User: A loop tyrosine of the polyketide cyclase from Pedobacter, our target, sits among the hydrophobic side chains of a 63-residue minibinder.

Target: MITDTQKTVETALLIRKPARDVYEALIDPDQTSKFWFSHGSGRLDEHQTVTWNWDMYGVSTGVKVLALVPEEKISFAWGNEGMETTVEWTLTPIDGKGTFLQITEHGINGTDDEVLGKIKDSTGGFVLVLAGLKAWLEHGIRLNLVGDRFPPEIAGQKH

Starting binder: MPLLFGLSPEDFRRFMRGYRRIREQAEELRERGFDEEYVTRIENRRLARLYNKYLRRAARRAR

This is the structural model for those sequences.
């Protein structure tokens, strides 16, 4: 049986930018779309659900904010009803270096294989997001990591 | 994460085909005038089955 600690996703990365910059890049879909989803319906907001869209795959999800603590924490629930999990982004300034950004995901339920599969998929996905965010904020570069994971010639629709 | 990045390319293709079909079926029900609450409930149930199937497949590949 997988334990509760084993049912949690955790990954993290130092982003060499101030917490304000990291926080804003995660809140503002015009920035987040440089490294993650293709567009969002609005800024993350405690009063309404937003929609994130990965147009390169034709996939979308609703995102409901649970907490916003400026420059410190963003917590939200996402996923379709019945498959919802909670994600928390924690920003810790490191004097003279930047911001340590930690991502955790909780509420992963199912059979042992389903939980294991979800942990594998979310950990890998969030690592790509962190790498893309780092490239965007530190160097102004769009790496297209999310779209390039499954190029259509290998994994998708041919037109 | 709404995308299953732990899948093989073949399984990701199959997953995406199933995902798109479920979304199309939901839209067909809306076009036929079915209640939005009913359509959403059916869609979410079908998506949950699809996701769980492919999450189990991703886990087996990890072994």

How do they meet?

Reply: That tyrosine is target Y57, contacted by the binder's N-terminal loop and first helix. The binder loop also reaches target W54, W78, D121 and R149, while the second helix lies against target N80, M83 and the helix bearing D113. All structures and binding effects here are computed predictions, not experimental measurements.

User: Call the best design so far the template. How does the mutation A48N, in the second helix, alter the interaction?

Reply: The predicted interaction is enhanced. Alanine only rests against target M83. Asparagine keeps that contact and hydrogen-bonds to target N80 and the E81 backbone, so its amide probably suits this polar loop. N48 enters the template.

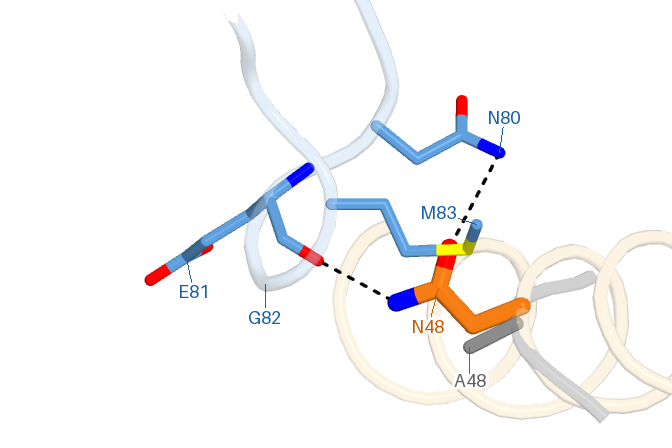
A48N, with the old side chain gray, the new one orange, and target N80, E81 and M83 blue. The close-ups each come from a single predicted structure, whose polar contacts are dashed; only those that persist from model to model count as bonds in the text.

User: Does L3I in the N-terminal loop, with R60Y near the C-terminus, help or harm?

Reply: Neither, really, by prediction. In this template's model, binder L3 lies against target D121, whereas isoleucine meets W54, Y57 and V59. Binder R60 only grazes target D113, and tyrosine finds no lasting partner.

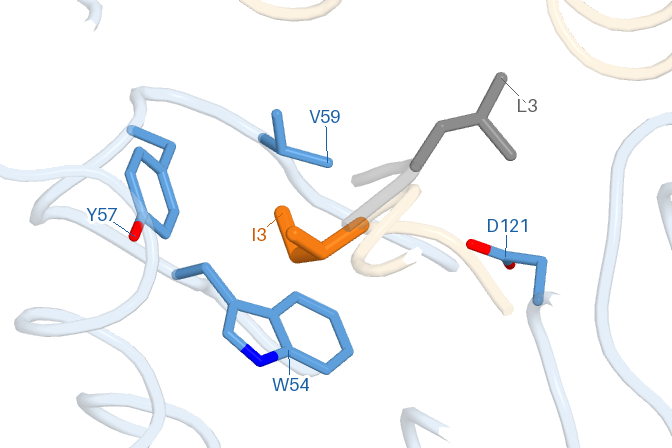
L3I beside target W54, Y57, V59 and D121.

User: True or false: F5I, in the N-terminal loop, changes binding very little.

Reply: True, as modelled. Both residues touch target G124, G125 and R149 and make a backbone hydrogen bond to D121. Isoleucine trades target L128 for F150 and adds a backbone bond to R149, apparently an even exchange. The template keeps F5.

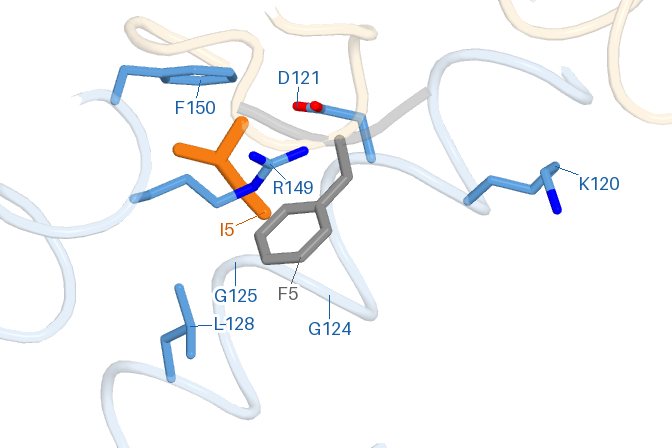
F5I among target G124, G125, L128, R149 and F150.

User: With R13G in the first helix and L55V in the second, is the binder stronger or weaker?

Reply: Weaker, the prediction says. Binder R13 hydrogen-bonds with target Q157 and the I154 backbone and leans on A155; glycine merely brushes A155. Valine retains leucine's contacts with target E114, G117 and K118. Losing arginine looks the likelier cause, but both replacements favor helices less, and the trial does not separate them.

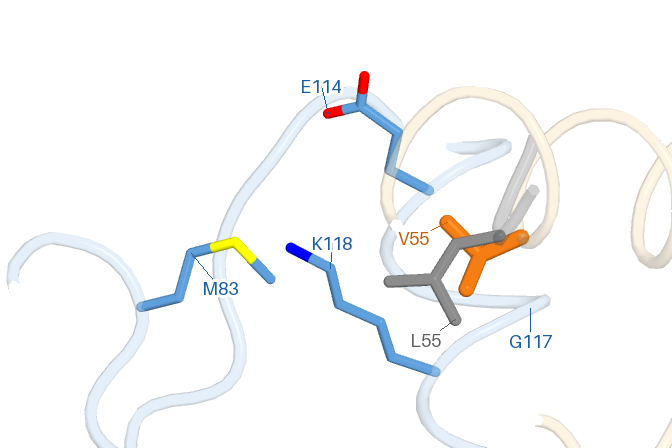
L55V facing target E114, G117 and K118.

User: How does the loop mutation L4D alter the interaction?

Reply: The computed interaction is diminished. Binder L4 nestles against target Y57, R149 and F150. Aspartate forms a salt bridge with R149 but leaves both aromatic rings, while binder M1 and P2 lose target W78 and W54, respectively. The charge pair seemingly cannot repay the lost packing.

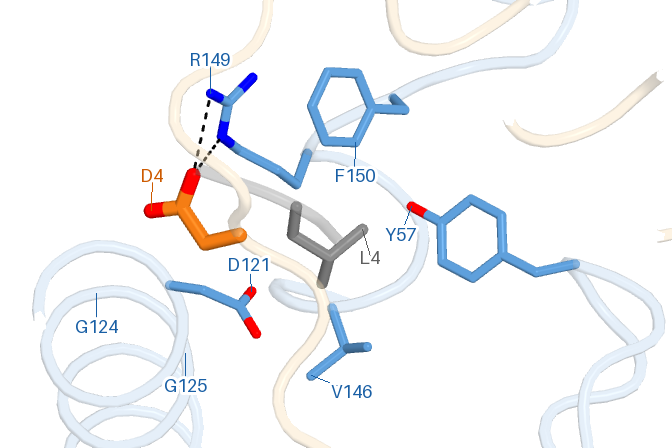
L4D near target Y57, D121, R149 and F150.

User: Does L3I alone help or harm?

Reply: Neither, in the predictions. Position 3 again moves from target D121 to W54, Y57 and V59. Binder M1 gains target W36 and F126, while binder L55 loses E114, so gains and losses may cancel.

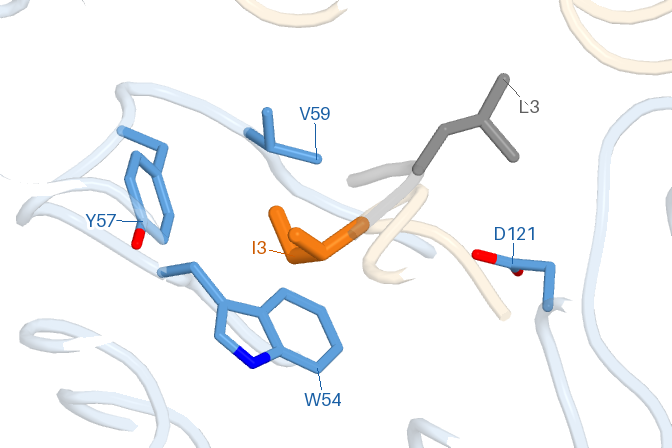
L3I with target W54, Y57, V59 and D121.

User: True or false: S8Y, just before the first helix, and A62R, in the tail, together change binding very little.

Reply: True of the predicted binding. Serine and tyrosine alike only skim target F150. Alanine is marginally in reach of target K120, and arginine makes no stable contact.

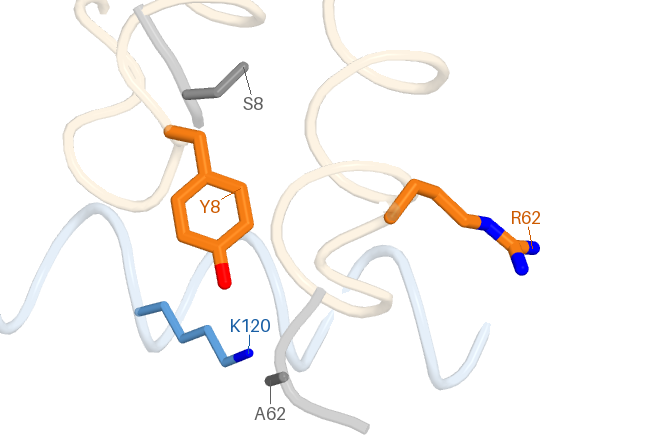
S8Y and A62R, shown with target K120.

User: Would F5I with its loop neighbor G6A make a stronger or weaker binder?

Reply: Stronger, as predicted. Binder G6 hardly reaches target K120, whereas alanine sits against K120 and D121 and makes a backbone hydrogen bond to D121. Isoleucine again swaps target L128 for F150, and binder M1 gains W36 and F126. Since F5I alone is neutral, G6A appears decisive, though it may need I5 beside it. Its methyl group plausibly adds packing and steadies the loop. Both mutations join N48 in the template.

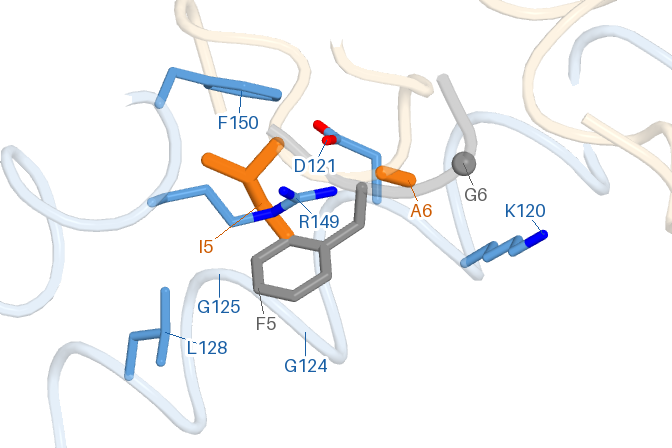
F5I and G6A against target K120, D121, G124, G125, R149 and F150.

User: How does L3I alter the interaction on this new template?

Reply: It leaves the modelled interaction essentially unaltered. Leucine here already occupies target W54, Y57 and V59, and the equally hydrophobic isoleucine does the same.

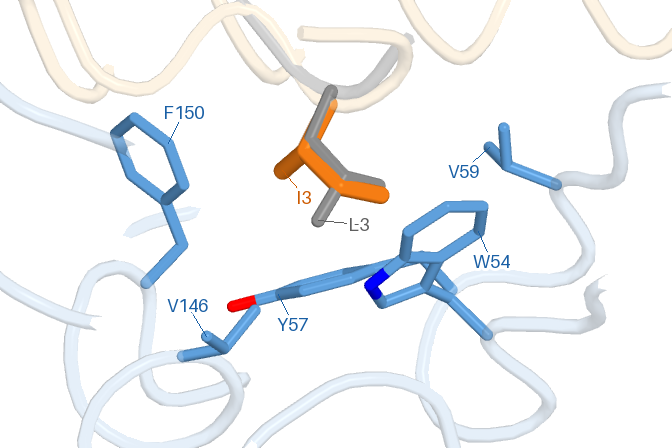
L3I against target W54, Y57 and V59.

User: Does L3I with R32K, in the first helix, help or harm?

Reply: Neither is expected. Position 3 keeps its hydrophobic partners, and neither arginine nor lysine at binder position 32 steadily touches the target.

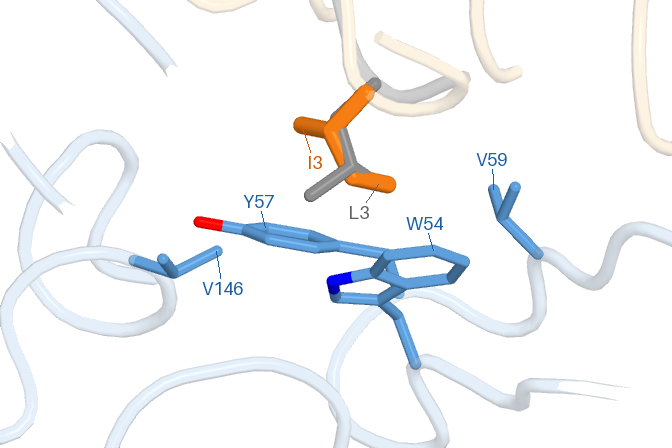
L3I near target W54, Y57, V59 and V146.

User: True or false: the loop mutations L4P and I5L change binding very little.

Reply: False; predicted binding deteriorates. Position 4 only grazes target D121 and F150 either way. Leucine at position 5 keeps the backbone bonds but loses isoleucine's contact with target G124 and G125. Phenylalanine also reaches those glycines, so covering them may matter, although proline's backbone constraint could contribute too.

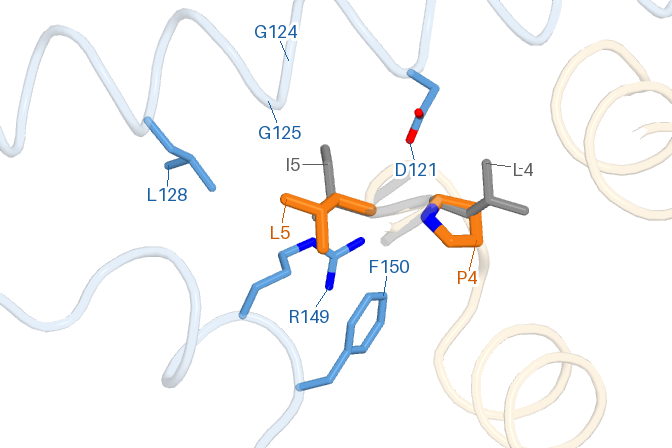
L4P and I5L beside target D121, G124, G125, R149 and F150.

User: Would L3I with Q25E, in the first helix, be stronger or weaker?

Reply: Neither; computed binding is comparable. Isoleucine preserves the contacts with target W54, Y57 and V59, and binder position 25 has no settled partner, charged or not.

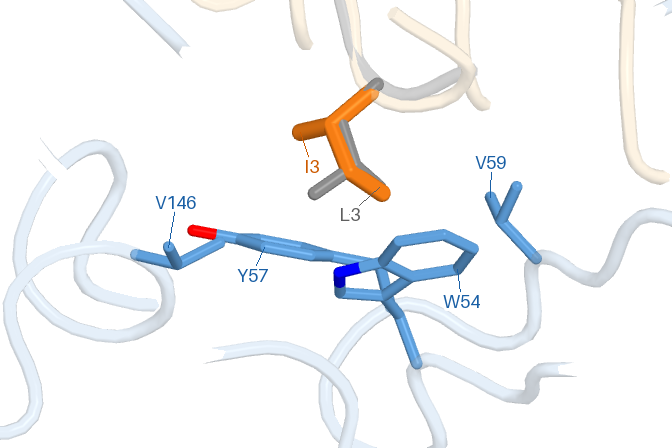
L3I alongside target W54, Y57 and V59.

User: How does L55Y, in the second helix, alter the interaction?

Reply: The predicted interaction stays about the same. Leucine touches target K118, and the larger tyrosine also reaches M83, G117 and D121. The contacts do not explain why this brings no benefit.

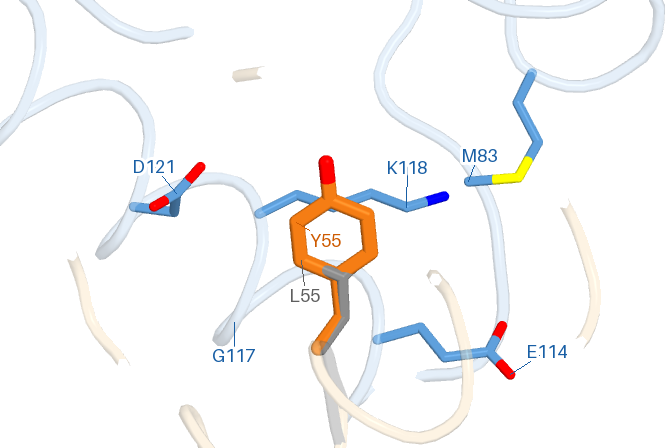
L55Y among target M83, G117, K118 and D121.

User: Does the tail mutation A62L help or harm?

Reply: Neither, as computed. Leucine reaches target K120 where alanine has no lasting contact, but a touch from a possibly mobile tail may be worth little.

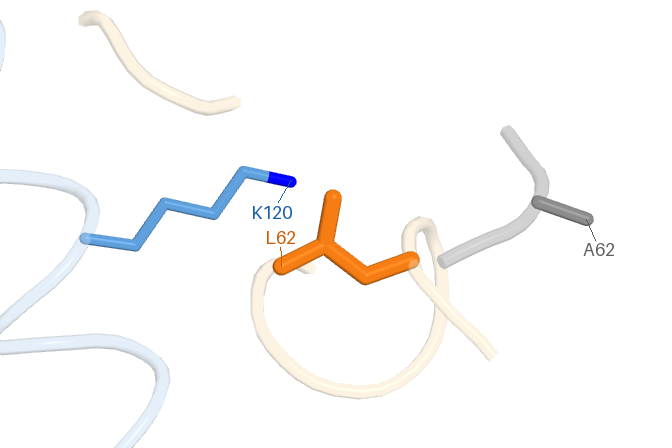
A62L near target K120, with the old binder laid onto the new pose.

User: True or false: L4F in the loop, with M16P in the first helix, changes binding very little.

Reply: False; modelled binding deteriorates. Unlike the loosely engaged leucine, phenylalanine settles on target Y57 and V59. Proline, however, largely gives up methionine's hold on those same residues, and binder M1 loses target W36, G125 and F126. Proline may also distort the helix, but neither mutation is tested alone.

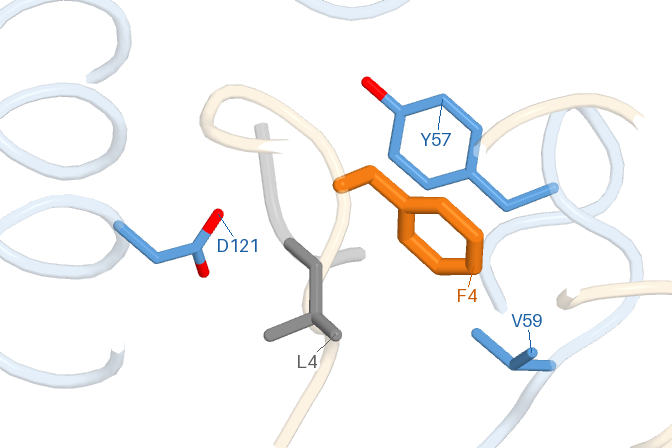
L4F beside target Y57, V59 and D121.

User: Would combining L3I and L55Y give a stronger or weaker binder?

Reply: Neither; expected binding is much as before. Isoleucine matches leucine's contacts, and tyrosine again extends beyond target K118 to M83, G117 and D121. These mutations are neutral both apart and together.

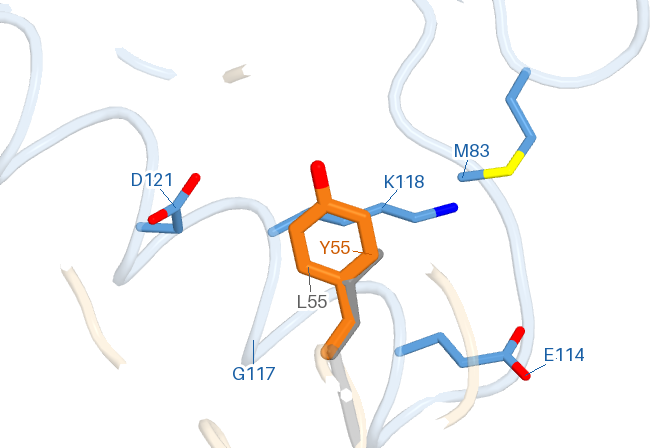
L55Y facing target M83, G117, K118 and D121.

User: How do S8T in the loop and A59V in the second helix alter the interaction?

Reply: They leave it practically unaltered in the prediction. Threonine, like serine, just brushes target F150. Valine rests on target D113 and L116 as alanine does, suggesting room for a slightly larger nonpolar group.

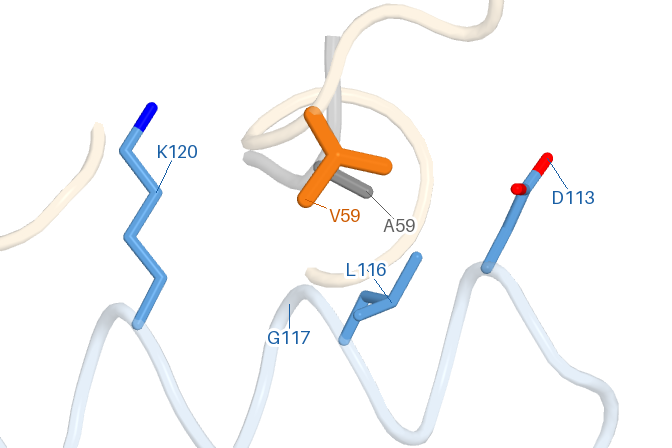
A59V against target D113 and L116.

User: Does P2A, near the N-terminus, with A59D help or harm?

Reply: It harms predicted binding greatly. Binder P2 fits against target W54, T61 and W78, all of which alanine abandons for D121. Aspartate at binder position 59 loses target D113 and L116, perhaps repelled by the acidic D113. Binder M1 also leaves target W36, G125 and F126. Either mutation, or both, could be responsible.

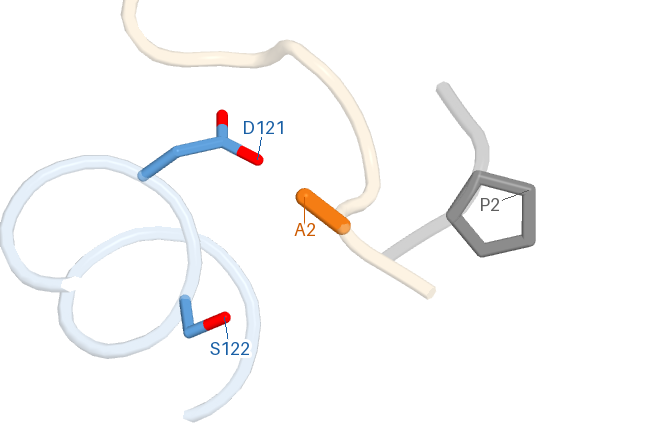
P2A near target D121 and S122, with the old binder laid onto the new pose.

User: True or false: A6K in the loop, with L47Y in the second helix, changes binding very little.

Reply: False; computed binding deteriorates sharply. Lysine still touches target K120 but loses alanine's packing and backbone bond with D121. The binder shifts, its M1 leaving target W36 and F126 and its P2 leaving W54. Tyrosine keeps leucine's contact with target N80, so a long, positive side chain beside K120 is the likelier problem, though L47Y cannot be cleared.

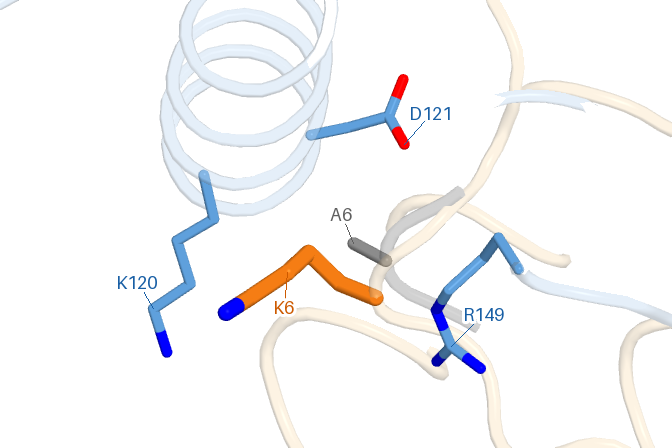
A6K among target K120, D121 and R149.

User: Which design comes out best overall?

Reply: The template carrying F5I, G6A and A48N, which is predicted to bind better than the start and has a confidently modelled interface.

Final binder: MPLLIALSPEDFRRFMRGYRRIREQAEELRERGFDEEYVTRIENRRLNRLYNKYLRRAARRAR

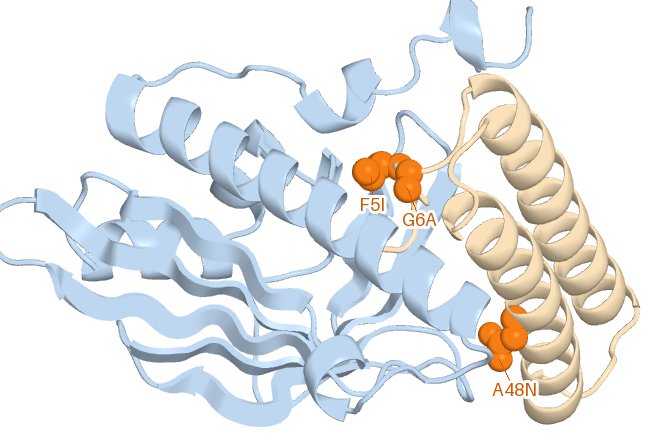
The final complex, with the target pale blue, the binder pale orange and the side chains changed from the start as orange spheres.

User: What does this target want from a binder?

Reply: The predictions favor a closely fitted hydrophobic N-terminal loop. Binder M1 meets target W36 and F126, P2 meets W54, T61 and W78, and leucine or isoleucine at position 3 meets W54, Y57 and V59. Binder I5 covers target G124 and G125, a small alanine suits position 6, and backbone hydrogen bonds tie this stretch to target D121 and R149.

In the helices, they favor keeping binder R13 by the target's I154 backbone and M16 on Y57 and V59. Binder position 48 benefits from an amide that bonds to target N80 and E81, and position 59 accepts a small nonpolar residue against D113 and L116. The changes tried at binder positions 8, 25, 32, 60 and 62 matter little, as does tyrosine at 55.

The predictions argue against aspartate at binder position 4, even with a salt bridge. From paired mutations, and so less certainly, they also discourage removing P2 or R13, or placing leucine at 5, lysine at 6, proline at 16 or aspartate at 59.